Scientist: The target is 3-oxoadipate enol-lactonase: MILNHRFDGPPDAPVVVLGPSLGTTLGLWEPQLPALTAAWRVLRYDLPGHGGSPAASGLTRDLTVDDLAGAVLALLDRHGVQAAAYAGVSLGGAVGTALALRAPDRIASLILCCTSARFGTAESWRERAALVRAEGTKPLAEATRGRWFTPGFPDAERYLDMLRGVDPEGYAACCDALAVFDVRDRLGEIRAPALVIAGADDPATPPSHAEVLAGGIPEAALLVVPGAAHLATAERPDVATAAITKHLTIRWRTA

The starting minibinder is: SEEEIIEEIIKRLGEILETSDKKEKKKLIKELAEYIKKNLTEEEADKLFIKMLMNPKLRKIIIKFIKAKVKLGNKKSMLEVLKEFLKIAEKAYK

Co-folded model of the target and the binder:
Amino acid sequence: MILNHRFDGPPDAPVVVLGPSLGTTLGLWEPQLPALTAAWRVLRYDLPGHGGSPAASGLTRDLTVDDLAGAVLALLDRHGVQAAAYAGVSLGGAVGTALALRAPDRIASLILCCTSARFGTAESWRERAALVRAEGTKPLAEATRGRWFTPGFPDAERYLDMLRGVDPEGYAACCDALAVFDVRDRLGEIRAPALVIAGADDPATPPSHAEVLAGGIPEAALLVVPGAAHLATAERPDVATAAITKHLTIRWRTA
Amino acid sequence: SEEEIIEEIIKRLGEILETSDKKEKKKLIKELAEYIKKNLTEEEADKLFIKMLMNPKLRKIIIKFIKAKVKLGNKKSMLEVLKEFLKIAEKAYK
């Protein structure tokens, strides 16, 4: 599985991987790029069936978050990147957690945005997967808007257009991955220094989920962002960007 | 004031970049290191770093700073990293 990806920033700078949320493309991270590309080589990727990533080849109903972490490691290997920082939103955060567990020597710094060690119930994710396989992603738009942003966020349609463009099988496979993801018992194994960012108004992965992550990861800090829901990096980009750049500078584990 | 201290440091960094003479550049780096030691707090160092990131003229310095920071480890404050960065930069201009 080769995920669509791009590099931005100085080619000789330390690498930061940015993982997107379910239903978004690598474009989710555009608000962070000016600051990050000033000093880091930024690698963004698209989830299967999202953006420029193909849905069909290599996907099964048994896709796991660990399989997605393996695909990210393959990108790092393909480009000769021995170690990198990782920041991810929601499913992209789960991929980051899995990377830090699976390949601790490859992840120098970890940023977990609007994410969790376990997402809801397996039944709810499999119901969403079945709906999307039958109806596509367009019926999800109204409920997704309410999860992603506080009321009145002016640019919501830009991100909902990402959702509407997702291949139904790619979205459904990612739901299947979330259905079985549970690392609550393994957070203590994470060696990377972590920053956990939560939207104060996030109904999908509320601040209590971020507290579990920050409390379980040995070297972790927690930031709760007022006035933001599930896509806090897009809704409050100045707050999120400042915290991310500070963490990447101060908290970078050398092997 | 905080704003004046941060603006002065950014100004001096720009002067260092525009200076071609090695002896003068080394002198300016040493003076800046002493100014930072005397005037800049930990909280101000965080704000300074964000402003440096967003300043295109300082890009070469920022890339070198981040590379040096990766080598110095993750427990140092922004102020400590900045002080060490300037010591390294001074040595480069013997």

Colleague: Every structure and binding outcome here comes from computation, not from measurement.

Scientist: Take F49G. Binder F49, in helix 3, packs against target W40 and T249. Does predicted binding rise?

Colleague: No, it falls, and the mutant has no reliable pose on the target. Glycine removes the ring and favors helices poorly, so both packing and helix stability may suffer. The starting design stays as the template, the best design so far.

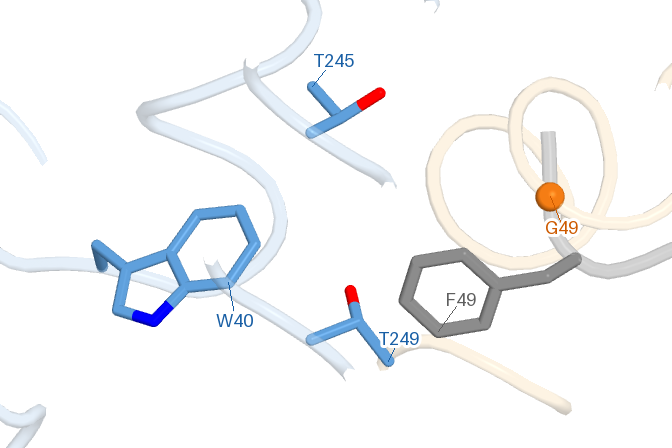
F49G beside target W40, T245 and T249, with the old side chain gray, the new one orange and target residues blue. Each close-up shows one of several predicted models, with close polar atoms joined by dashes; the discussion ignores those that don't recur across predictions.

Scientist: Does K76L+M78A leave predicted binding intact? Binder loop residue K76 has no consistent target contact, while M78, in helix 5, rests on target T249 and I250.

Colleague: No, it impairs binding, and the pose becomes uncertain. Alanine probably cannot cover the surface that methionine does, though K76L may share the blame.

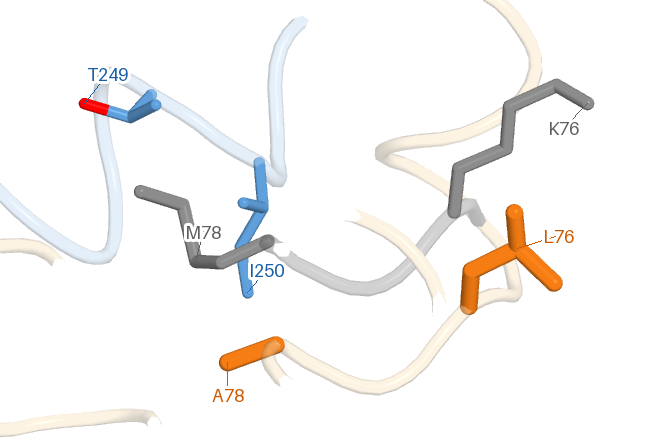
K76L+M78A with target T249 and I250.

Scientist: In binder helix 4, F65 grazes target T249, and K69 packs against target T249 and I250, hydrogen bonding to both backbones. Which way, if any, would F65H+K69R move predicted binding?

Colleague: It stays about put, so the template stands. H65 has no steady contact, while R69 keeps the packing and the T249 bond. Binder K75 gains a backbone hydrogen bond with target I250, but binder L53 and I62 leave target W40 and A39, respectively. Gains and losses may cancel.

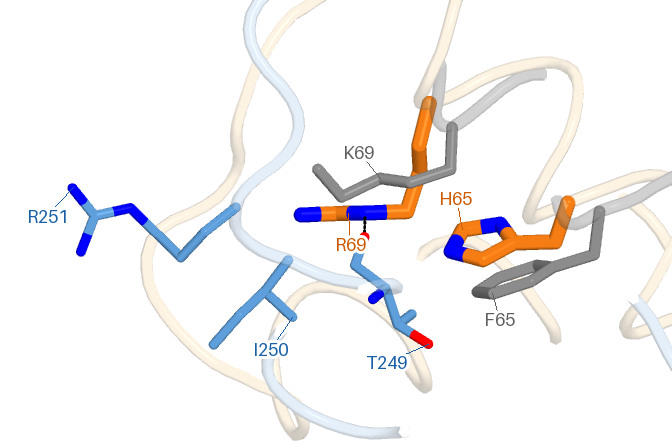
F65H+K69R near target T249, I250 and R251.

Scientist: In binder helix 3, L53 lies against target W40 and T245, and M54 against target A35. Is binding expected to rise with L53I+M54Y?

Colleague: No, it drops, with no dependable pose. Isoleucine branches closer to the backbone than leucine, and tyrosine is bulkier than methionine. Either could spoil the fit.

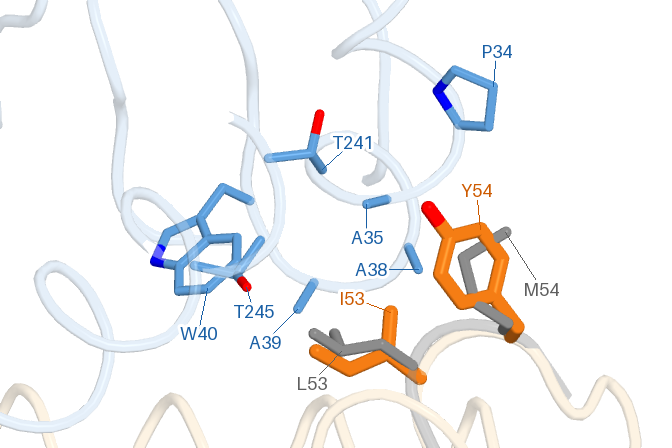
L53I+M54Y among target residues including A35, W40 and T245.

Scientist: Back to binder F49, on target W40 and T249. Does modelled binding survive F49A?

Colleague: No, it weakens, again without a trustworthy pose. Alanine suits helices, so the missing ring now looks like the better explanation for both this result and the glycine one.

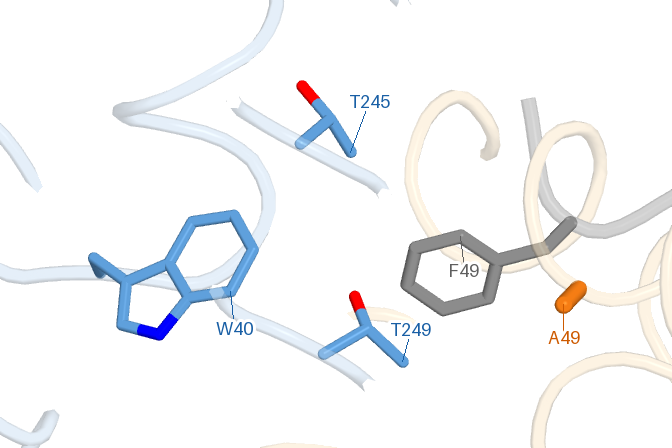
F49A beside target W40, T245 and T249.

Scientist: Where would K69M take predicted binding? Binder K69 still packs against target T249 and I250 and bonds to their backbones.

Colleague: Sharply upward, and this mutant becomes the template. M69 only brushes T249. Binder K75 gains the backbone bond with I250, binder V81 meets T249, and binder M78 shifts from T249 to target K246. Binder I62 and K67 lose their packing on target A39 and D12.

Perhaps methionine avoids the cost of partly burying a positive charge, which arginine would also pay, and lets its neighbors settle. The K75 bond alone seems insufficient, since it also appears with F65H+K69R.

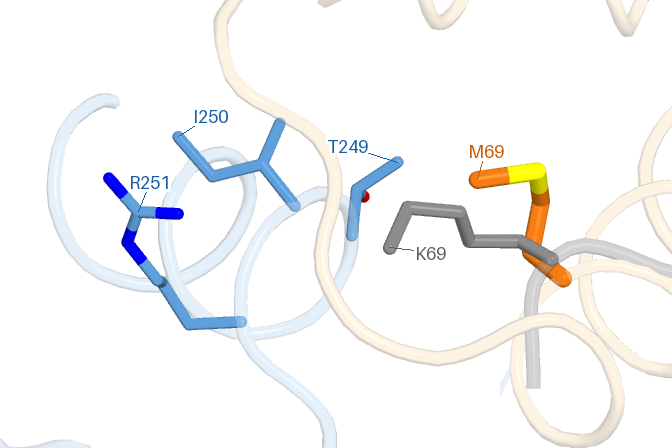
K69M near target T249, I250 and R251.

Scientist: In this template, binder F49 packs against target T249, and binder M78 against target K246. Does F49L+M78W raise predicted binding?

Colleague: No, it falls steeply. L49 touches target T245 instead, W78 finds no lasting contact, and binder V81 loses T249. Leucine may be too small or tryptophan too bulky, but the pair cannot tell us which.

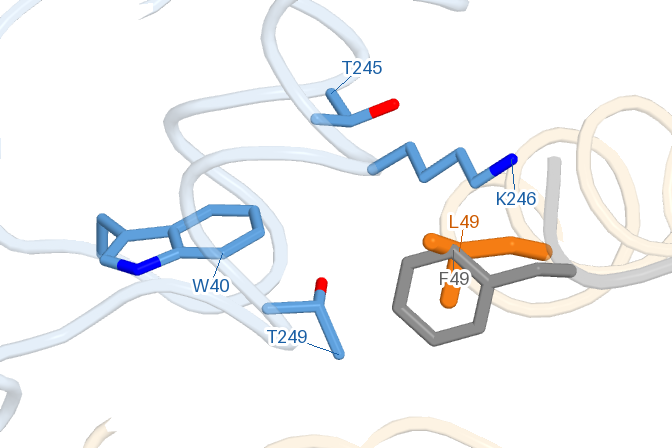
F49L, from F49L+M78W, with target W40, T245, K246 and T249.

Scientist: Does L53P preserve predicted binding? Binder L53 sits on target W40 and T245.

Colleague: No, it impairs it severely, and no convincing pose emerges. Proline lacks the backbone NH that a helix needs, so it probably distorts helix 3 besides removing leucine's packing.

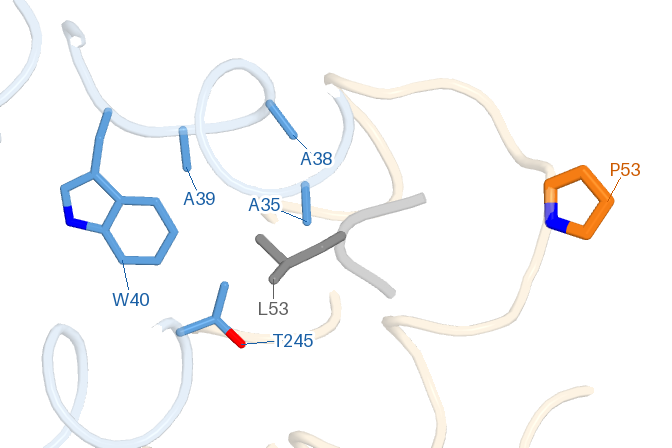
L53P laid onto the template's pose, near target A35, W40 and T245.

Scientist: Besides binder L53 on target W40 and T245, there is binder R59, in helix 4, hydrogen bonding to the backbone of target T37. Which way does L53I+R59D send modelled binding?

Colleague: Far downward, with the pose unresolved. Aspartate cannot donate arginine's hydrogen bond, and isoleucine may fit poorly. Both mutants carrying L53I fare worse, but neither tests it alone.

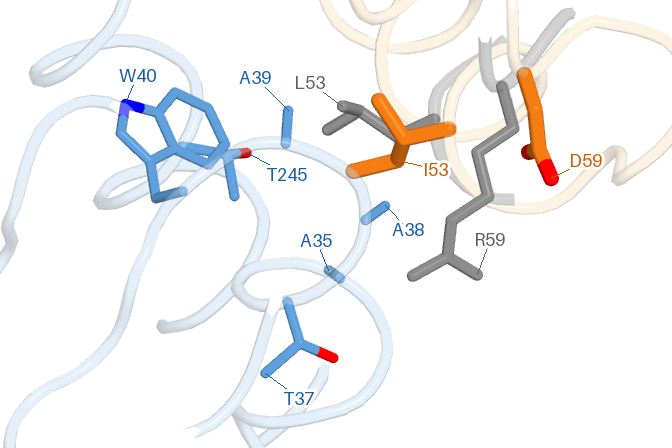
L53I+R59D laid onto the template's pose, near target T37, W40 and T245.

Scientist: Binder L13, in helix 1, makes no steady target contact, and binder I63, in helix 4, packs against target P10. Does predicted binding rise with L13F+I63H?

Colleague: Yes, it rises, and both swaps join K69M in the template. H63 hydrogen bonds to target D12, while F13 still has no regular contact. Binder F65 and M78 pick up target T249 as binder V81 loses it. A hydrogen bond donor plausibly suits that acidic loop, although F13 could help through the binder's fold.

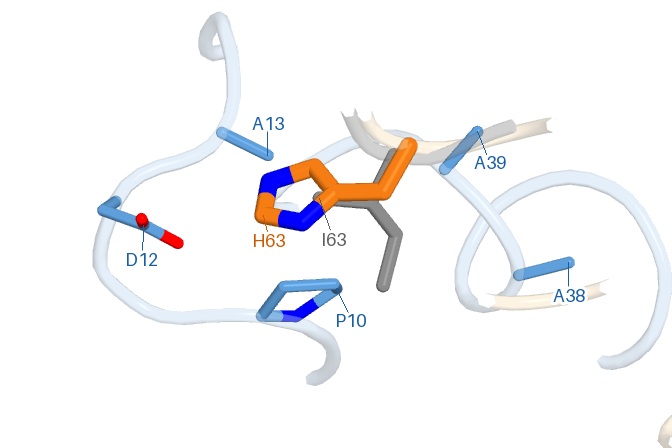
I63H, from L13F+I63H, beside target residues including P10 and D12.

Scientist: Binder V70, in helix 4, touches target P14 and W252, and loop residue K75 has its backbone bond with target I250. Does V70A+K75P leave predicted binding intact?

Colleague: No, it impairs it. A70 keeps both partners, but P75 merely packs against I250. Binder N74 gains packing on target I250 and W252 while losing its hydrogen bond to target E219. Binder V81 regains T249, and binder L53 and I66 slip off target W40 and A39. Proline cannot donate a backbone hydrogen bond and may reshape the loop, though V70A could contribute.

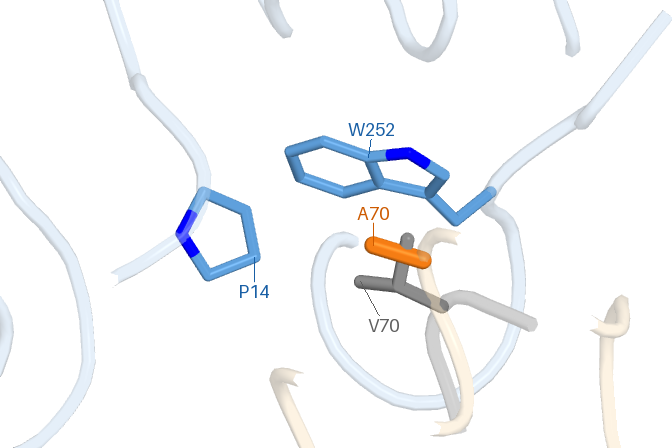
V70A, from V70A+K75P, with target P14 and W252.

Scientist: In what direction would V70A+K76D move predicted binding? Binder V70 contacts target P14 and W252, and binder K76 just skims target I250.

Colleague: Neither way, really, so the template stays. A70 and D76 make much the same contacts as the residues they replace. Alanine seems tolerable at 70, which makes K75P the likelier cause of the previous drop.

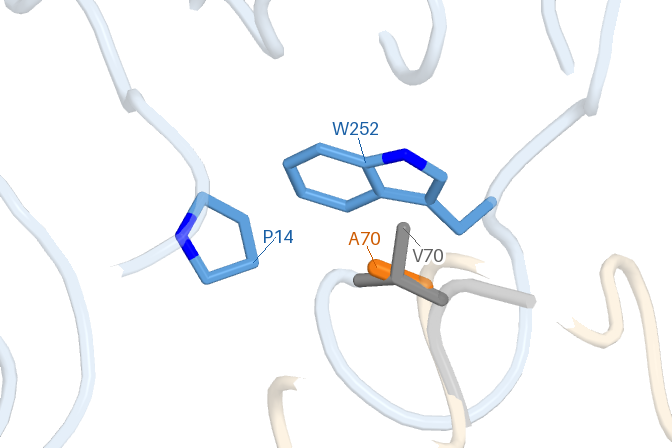
V70A, from V70A+K76D, with target P14 and W252.

Scientist: Binder M54 now lies against target P34 and A35, and binder R59 lightly touches target A38. Should we expect stronger binding from M54L+R59K?

Colleague: No, weaker. L54 keeps both partners, while K59 has no stable contact. Binder K75 and V81 gain packing on target I250 and T249, and binder M78 loses T249. These small shifts do not clearly explain the decline.

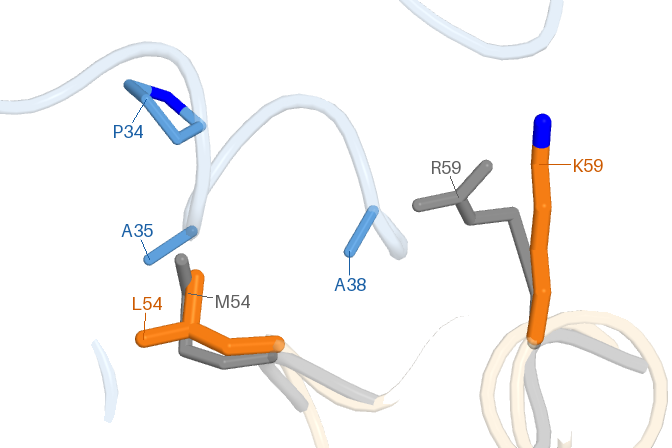
M54L+R59K near target P34, A35 and A38.

Scientist: Does modelled binding hold with M54L+I66V? Binder M54 covers target P34 and A35, and binder I66, in helix 4, reaches target P14, A39, W40 and T249.

Colleague: Yes, essentially untouched, and the template is kept. L54 retains its partners, V66 holds only A39 and W40, and binder I50 loses target A242. Leucine looks acceptable at 54, which casts suspicion on R59K in the previous mutant.

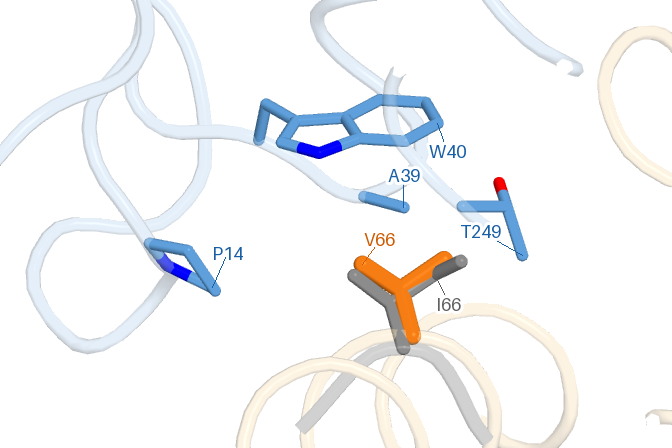
I66V, from M54L+I66V, among target P14, A39, W40 and T249.

Scientist: And I66V alone, trimming that binder isoleucine on target P14, A39, W40 and T249? Which way does predicted binding go?

Colleague: It stays about level, so the swap is not carried forward. Valine again keeps A39 and W40 and gives up P14 and T249. Those outer contacts apparently add little.

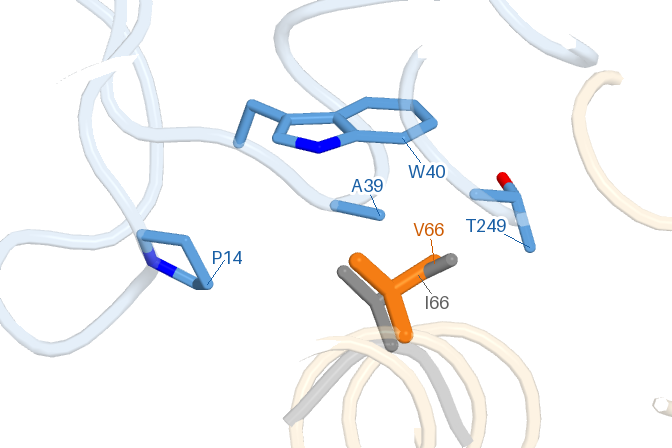
I66V among target P14, A39, W40 and T249.

Scientist: Binder L53 now nestles among target A35, A38, W40 and T245. Does L53Y raise predicted binding?

Colleague: No, it falls a long way. Y53 hydrogen bonds to the A35 backbone and packs against A35, W40 and T245, but loses A38. Binder M54 leaves target P34, binder I66 leaves target P14, and the bond from binder H63 to target D12 disappears. The larger ring probably pushes the binder out of position, costing more than its new bond returns.

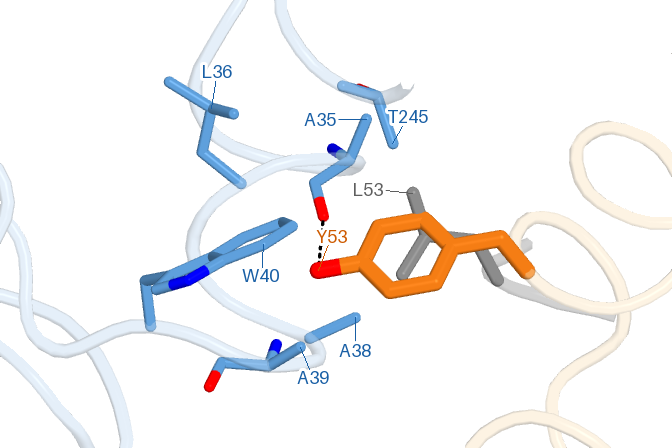
L53Y among target residues including A35, A38, W40 and T245.

Scientist: Which design comes out best overall?

Colleague: The one carrying L13F+I63H+K69M, with a confidently modelled interface and far better predicted binding than the start: SEEEIIEEIIKRFGEILETSDKKEKKKLIKELAEYIKKNLTEEEADKLFIKMLMNPKLRKIIHKFIKAMVKLGNKKSMLEVLKEFLKIAEKAYK

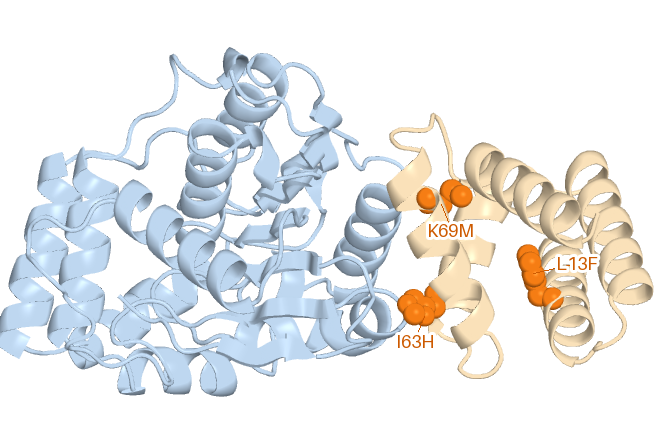
The final complex, with the target pale blue, the binder pale orange and side chains that differ from the start as orange spheres.

Scientist: So what does this target want from a binder?

Colleague: The predictions favor closely fitted nonpolar side chains over target A35, W40, T245, T249 and I250. On the binder, that means phenylalanine at 49, leucine at 53 and probably methionine at 78, with methionine preferred to lysine at 69. There is more latitude at 54, 66 and 70, where leucine, valine and alanine, respectively, appear tolerated.

Around that patch, the favored design has polar contacts: binder D46 forms a salt bridge with target K246, binder H63 and K67 engage target D12, binder N74 bonds to target E219, and the binder's K75 backbone bonds to target I250.

The predictions argue against shrinking binder 49 and against proline or tyrosine at 53. More tentatively, since these come only in pairs, they discourage isoleucine at 53, proline at 75, and replacing R59 or M78.